The starting design is a 66-residue minibinder against a uracil-DNA glycosylase family protein from Bacillales.

Target: MVHLEQQILQKKPHLILCLGNVAVQSFFQNSEVDVKTLRGAWHNVHGYQTAVAYHPLAVRRRPNLWSLFLSDWAFVAERYQNLNF

Starting binder: SRPELLVVPGPSPFPGLDARHLQRMVDVIKNAPVRDVAARIRRVLSEYPRELSEEERRARAAGLSQ

Structure prediction before any mutation:
Amino acid sequence: MVHLEQQILQKKPHLILCLGNVAVQSFFQNSEVDVKTLRGAWHNVHGYQTAVAYHPLAVRRRPNLWSLFLSDWAFVAERYQNLNF
Amino acid sequence: SRPELLVVPGPSPFPGLDARHLQRMVDVIKNAPVRDVAARIRRVLSEYPRELSEEERRARAAGLSQ
């Protein structure tokens, strides 16, 4: 929590991407959410546009998650590149 | 004027999934055509850990310890 808040204050990000349930639950301050339910959408979390995706380690260990994971990164890229234009 | 993207990995990241891998994935988001992003992200993750030898990691330790 403290480390993440310091990073946000220093970088002032336009977009945030949380990877894995631990990061998601910590950043959203809600132990009942997870990547499965939150992926595929942008959320306003503490004033920041936030997306979620599975942790890359989880994806490597669970091949059925590859298509979901890759789609989520493309989803983030679409928003990111539209912010430049 | 490029927007900032902050990627937040969990506190127990995949061993060897370090700042270099994450930076390469971020660079794909910033620079690749959206239609290419999925394939390029898959390539970055498929190269780990077989892409880097110990020699390569030490010789090119500009950030990532792949």

The binder's strand pairs backbone to backbone with target L15, L17 and L19. Its two helices cover a largely hydrophobic surface that includes target W66, F69, L70, W73 and Y80. All structures and binding outcomes here come from calculation, not measurement.

Each step makes substitutions in the reference, the best binder so far.

## Step 1: position 6

Q: Binder L6 joins the strand pairing and touches target K11 and P13. What does L to R at position 6 do?

A: Predicted affinity is about the same, and the reference stays. Arginine trades those contacts for target I16 but keeps the backbone hydrogen bonds, which probably matter more.

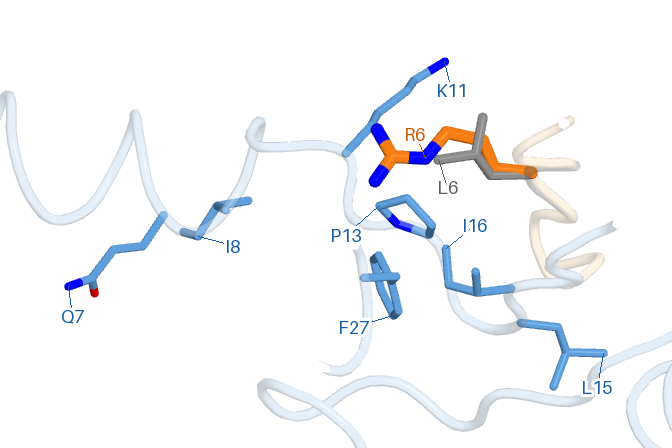
L to R at position 6 near target K11, P13 and I16, with the old side chain gray, the new one orange and target residues blue. Only one of the repeated predictions is pictured each time, with dashes for its possible hydrogen bonds; a bond that most other predictions lack is treated as absent in the text.

## Step 2: positions 4, 14 and 29

Q: Binder E4 bonds to target H14 and L15, F14 touches target L57, and I29 rests against target W73, V76, A77 and Y80. What follows from E to S at position 4, F to T at 14 and I to H at 29?

A: The result is a large predicted loss. Binder T14 and H29 hold no lasting contact, and S4 loses its bonds to target H14. Lost hydrophobic packing may contribute, though the effects cannot be separated.

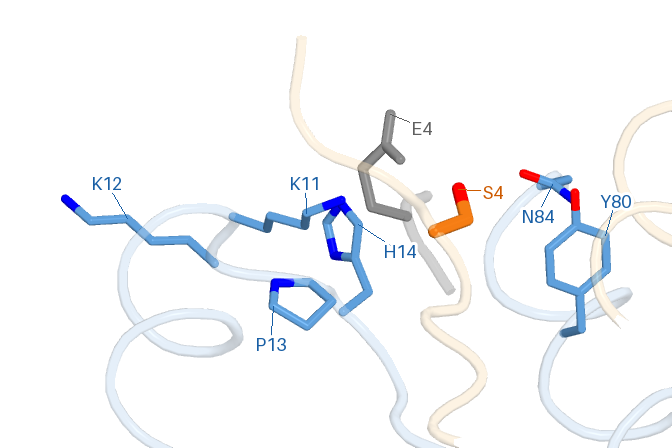
E to S at position 4, near target P13, H14 and Y80.

## Step 3: positions 2, 37 and 41

Q: Binder R2 grazes target Y80 and N84, V37 meets target W73, A74 and A77, and I41 meets target F69, L70 and W73. How do R to Y at position 2, V to Y at 37 and I to F at 41 fare?

A: The calculation finds little difference, so the reference stands. Binder F41 adds target W66, Y37 gives up W73, and Y2 only brushes H14. Gains and losses may cancel.

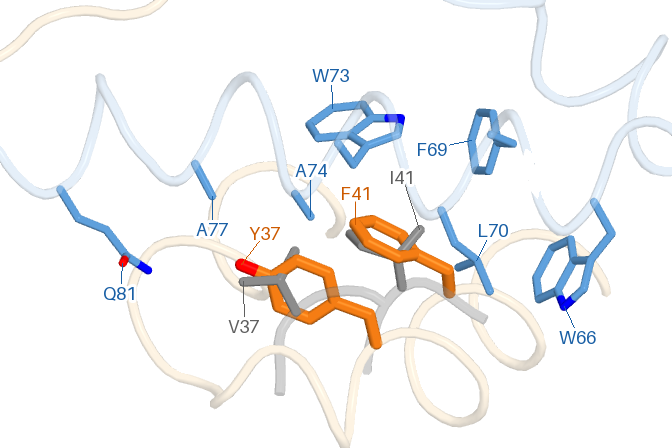
I to F at position 41 and V to Y at 37, against target F69, L70, W73 and A77.

## Step 4: positions 12, 29 and 49

Q: Binder S12 and P49 only skim target H55 and R60, respectively, while I29 lies against target W73, V76, A77 and Y80. What about S to A at position 12, I to V at 29 and P to L at 49?

A: This is a far better predicted binder and becomes the reference. Binder A12 has no stable contact, V29 keeps target W73, A77 and Y80, and L49 reaches target R60 and W66. Target R60 also gains contact with binder L52 and a salt bridge to binder E56. Removing proline may steady the second helix, but no substitution can be credited alone.

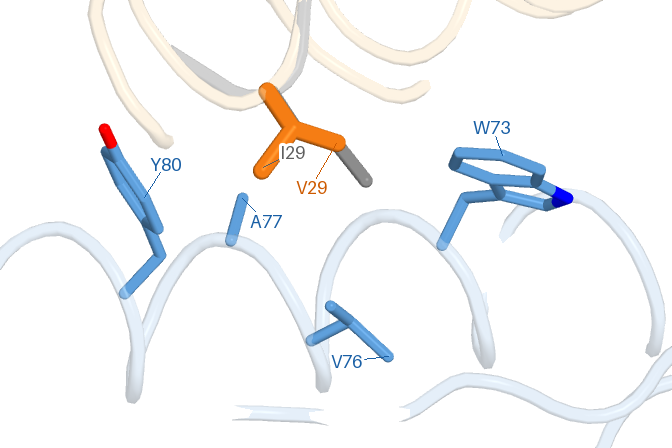
I to V at position 29, beside target W73, V76, A77 and Y80.

## Step 5: positions 6, 17 and 38

Q: Binder L6 now touches target Q7 and P13, binder L17 has no lasting contact, and A38 grazes target L70. Do L to V at position 6, L to R at 17 and A to H at 38 matter?

A: Predicted affinity hardly moves, and none is kept. Binder V6 preserves the strand pairing, R17 stays unengaged, and H38 meets target L70. These positions appear tolerant.

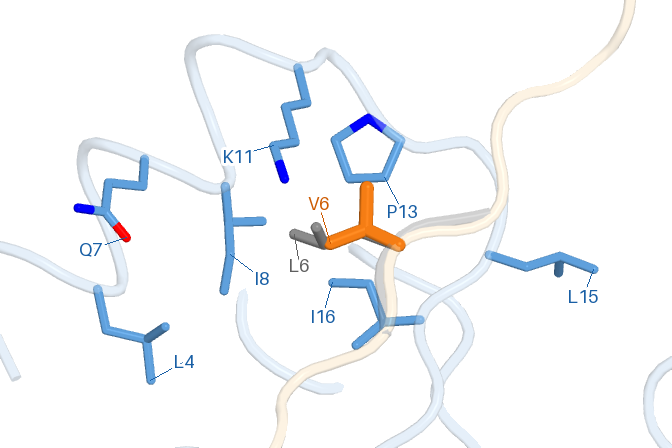
L to V at position 6, near target Q7, K11 and P13.

## Step 6: positions 5, 25 and 56

Q: Binder L5 nestles among target L15, I16, V76 and Y80, M25 touches target F69 and W73, and E56 pairs with target R60. What comes of L to G at position 5, M to Q at 25 and E to D at 56?

A: The set is strongly disfavored by the calculation, which cannot place the binder reliably. Plausibly, glycine leaves a cavity, glutamine is too polar and aspartate has too little reach, but each share is unknown.

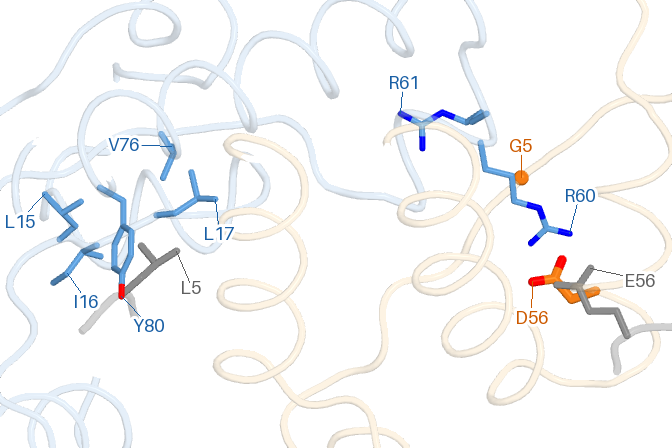
L to G at position 5 and E to D at 56, laid onto the earlier pose near target L15, Y80 and R60.

## Step 7: positions 6, 8 and 25

Q: Binder L6 touches target Q7 and P13, V8 touches target L4, C18 and A23, and M25 meets target F69 and W73. What happens with L to W at position 6, V to Q at 8 and M to Y at 25?

A: There is no clear predicted change, and the reference holds. Binder W6 adds target I8, Q8 hydrogen-bonds to target E5, and Y25 keeps both aromatic partners. The intact strand pairing may explain the tolerance.

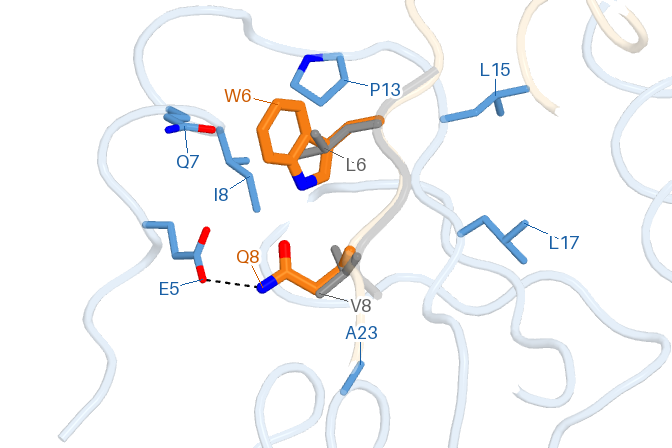
L to W at position 6 and V to Q at 8, near target E5, I8 and P13.

## Step 8: position 52

Q: Binder L52 leans on target R60. How does L to Q at position 52 compare?

A: Predicted affinity decreases. Glutamine only brushes target L57 and R60, suggesting that this site prefers a hydrophobic surface against arginine's long carbon chain.

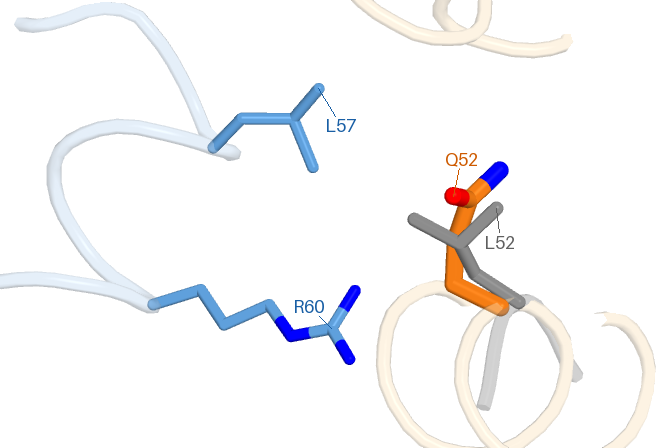
L to Q at position 52, beside target L57 and R60.

## Step 9: position 29

Q: Binder V29 sits against target W73, A77 and Y80. What is the effect of V to Y at position 29?

A: It is expected to reduce affinity greatly. Tyrosine keeps those neighbors and adds target V76, so the contacts alone do not explain the loss. The ring may be too bulky here.

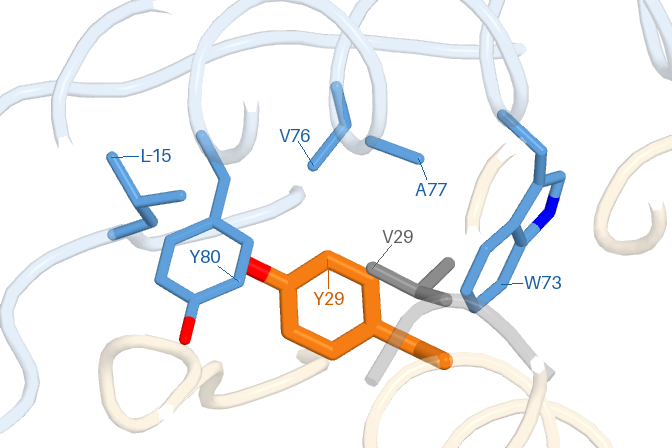
V to Y at position 29, among target W73, V76, A77 and Y80.

## Step 10: position 42

Q: Binder R42 lies against target W66 and L70. What does R to G at position 42 bring?

A: It brings a predicted gain and becomes the reference. Glycine makes little contact with either residue and usually destabilizes helices, so the reason is unclear. Perhaps a long, charged side chain suits this hydrophobic patch poorly.

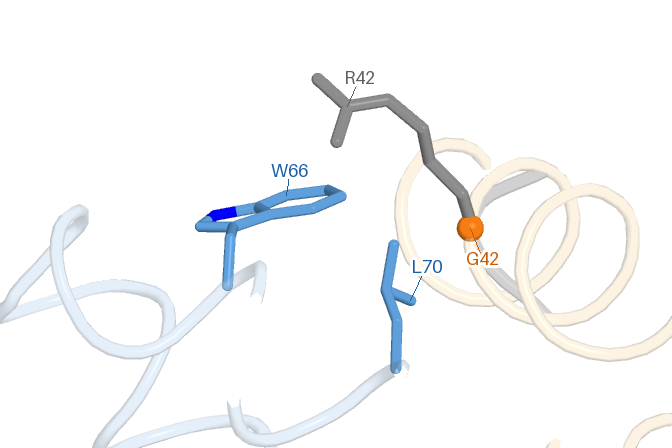
R to G at position 42, near target W66 and L70.

## Step 11: position 6

Q: In this reference, binder L6 touches target P13. How does L to R at position 6 fare here?

A: Predicted binding is level, and leucine stays. Arginine loses target P13 but retains the backbone bonds, again suggesting that the side chain is secondary.

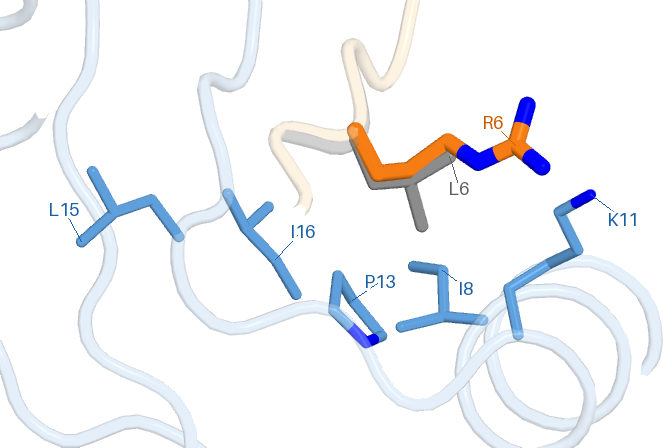
L to R at position 6, near target K11, P13 and L15.

## Step 12: position 52

Q: Binder L52 now contacts target L57 and R60. What about L to Y at position 52?

A: The calculation is indifferent, so the reference remains. Tyrosine keeps both contacts, and binder S53 gains a hydrogen bond to target R60. The ring seems to supply the surface that glutamine lacks.

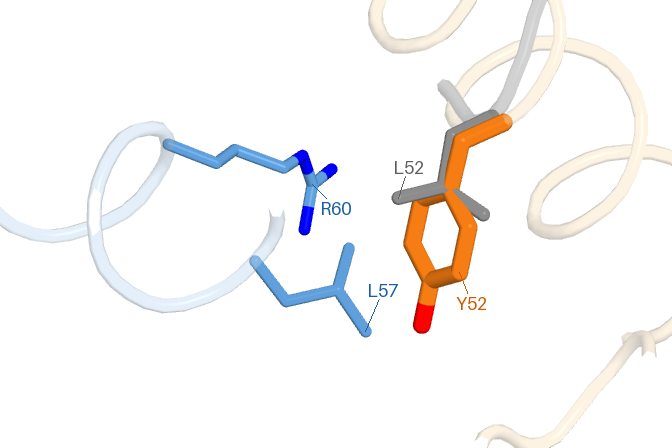
L to Y at position 52, beside target L57 and R60.

## Step 13: positions 3, 32 and 34

Q: Binder P3 touches target H14, Y80, L83 and N84, A32 bonds to target Q81, and V34 meets target E78 and Q81. What follows from P to Q at position 3, A to H at 32 and V to Y at 34?

A: Predicted affinity is essentially unchanged, and none is adopted. Binder Q3 only skims target H14, H32 keeps its bond, and Y34 adds target A77. Proline's contacts may be dispensable, or offset by the other substitutions.

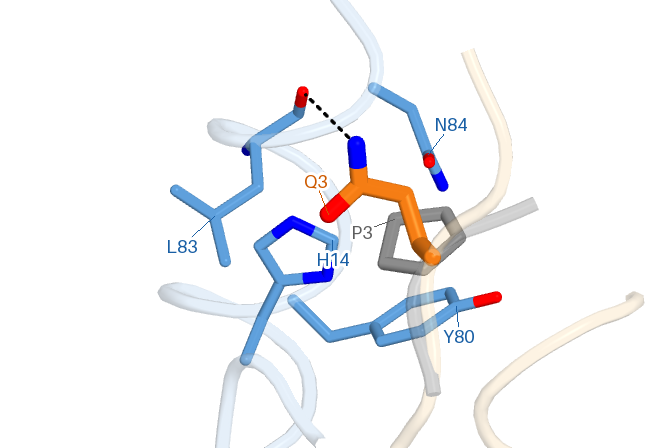
P to Q at position 3, near target H14, Y80, L83 and N84.

## Step 14: position 41

Q: Binder I41 fits against target F69, L70 and W73. What does I to Y at position 41 do?

A: The variant is a much poorer predicted binder. Tyrosine retains only target W73. Since phenylalanine is tolerated in step 3, albeit with other substitutions, the added hydroxyl may be what this hydrophobic site resists.

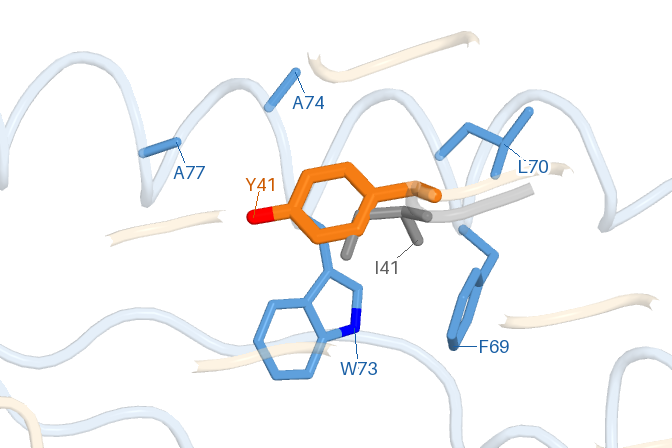
I to Y at position 41, beside target F69, L70 and W73.

## Step 15: positions 41, 45 and 52

Q: Binder I41 meets target F69, L70 and W73, L45 meets target P56, W66 and F69, and L52 meets target L57 and R60. How do I to M at position 41, L to F at 45 and L to F at 52 fare?

A: Together they give a predicted loss. Binder F45 adds target V59 and F52 keeps its partners, but M41 and M25 both lose target F69. Shape may matter as well as hydrophobicity, though the cause is not isolated.

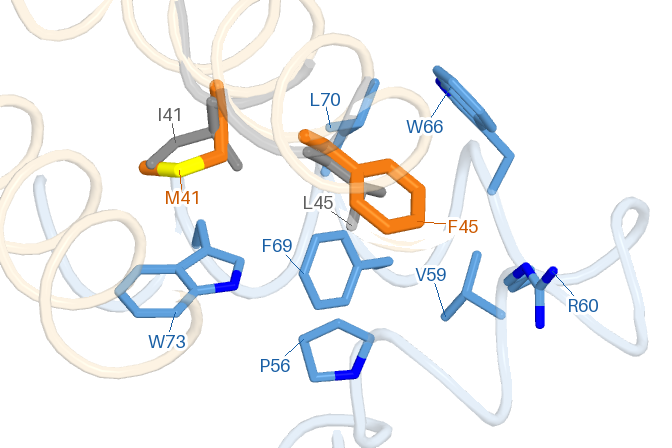
L to F at position 45 and I to M at 41, near target V59, W66, F69 and W73.

## Step 16: positions 4, 22 and 29

Q: Binder E4 engages target P13, H14 and L15, L22 touches target L19, and V29 meets target W73, A77 and Y80. What comes of E to K at position 4, L to A at 22 and V to F at 29?

A: Predicted affinity decreases sharply. Binder K4 keeps only its backbone bond to target L15, A22 loses contact, and F29 adds target V76. Crowding at 29 would fit step 9, but the other substitutions may contribute.

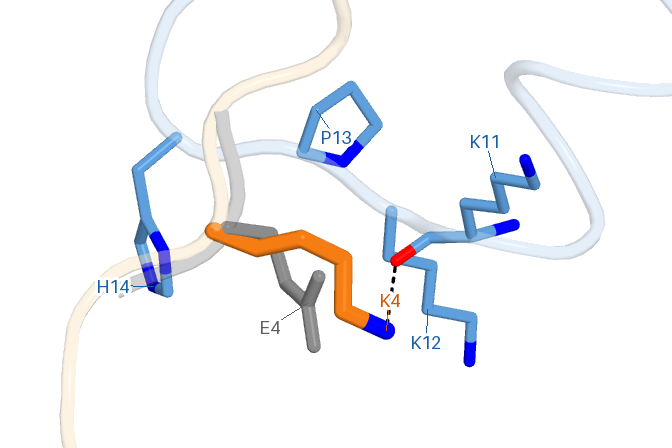
E to K at position 4, near target K11, K12, P13 and H14.

## Step 17: position 38

Q: Binder A38 grazes target L70 and A74. What is the effect of A to R at position 38?

A: It is neither favored nor disfavored by the calculation, and alanine stays. Arginine hydrogen-bonds to target S67 and S71 and touches L70. Such bonds may merely replace bonds to water.

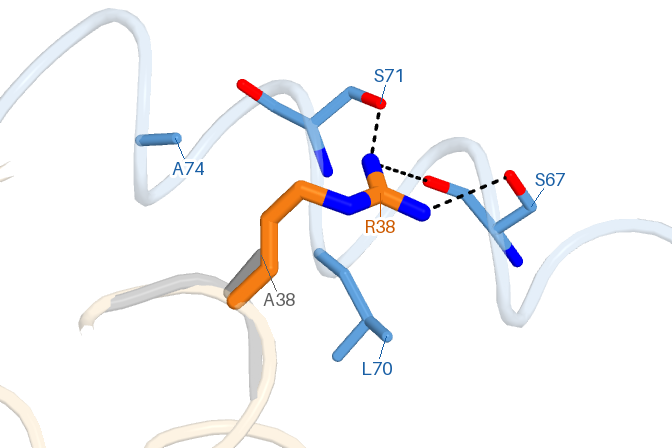
A to R at position 38, near target S67, L70 and S71.

## What the predictions favor

The best design comes from step 10 and is a far better predicted binder than the start, with a confidently modelled interface. It carries S to A at position 12, I to V at 29, R to G at 42 and P to L at 49.

Final binder: SRPELLVVPGPAPFPGLDARHLQRMVDVVKNAPVRDVAARIGRVLSEYLRELSEEERRARAAGLSQ

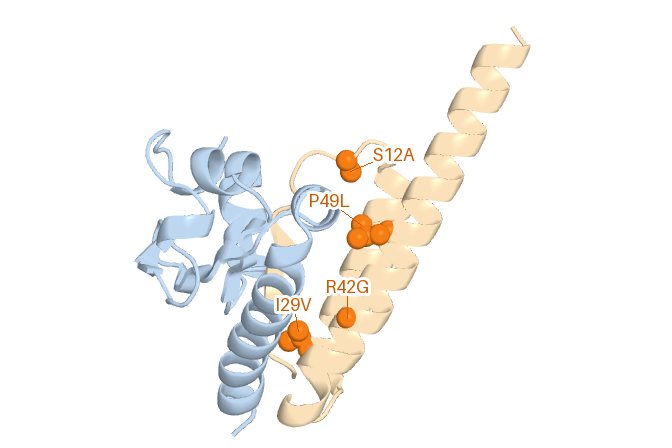
The final complex, with the target pale blue, the binder pale orange and side chains that differ from the start as orange spheres.

The predictions favor intact backbone pairing along binder positions 4 to 10, with considerable side-chain freedom at 6. Binder E4 and L5 seem worth keeping, although neither is tested alone.

Against the target's hydrophobic helices, they favor compact valine at binder position 29 and isoleucine at 41, alongside M25 and L45. Around target R60, the favored design places binder L49, E56 for the salt bridge, and leucine at 52, where tyrosine does about as well. At binder position 42, glycine is preferred to arginine.

The calculations argue against aromatic rings at binder position 29, tyrosine at 41 and glutamine at 52. Extra hydrogen bonds from position 38 bring no predicted benefit, so a close hydrophobic fit appears to matter more than added contacts.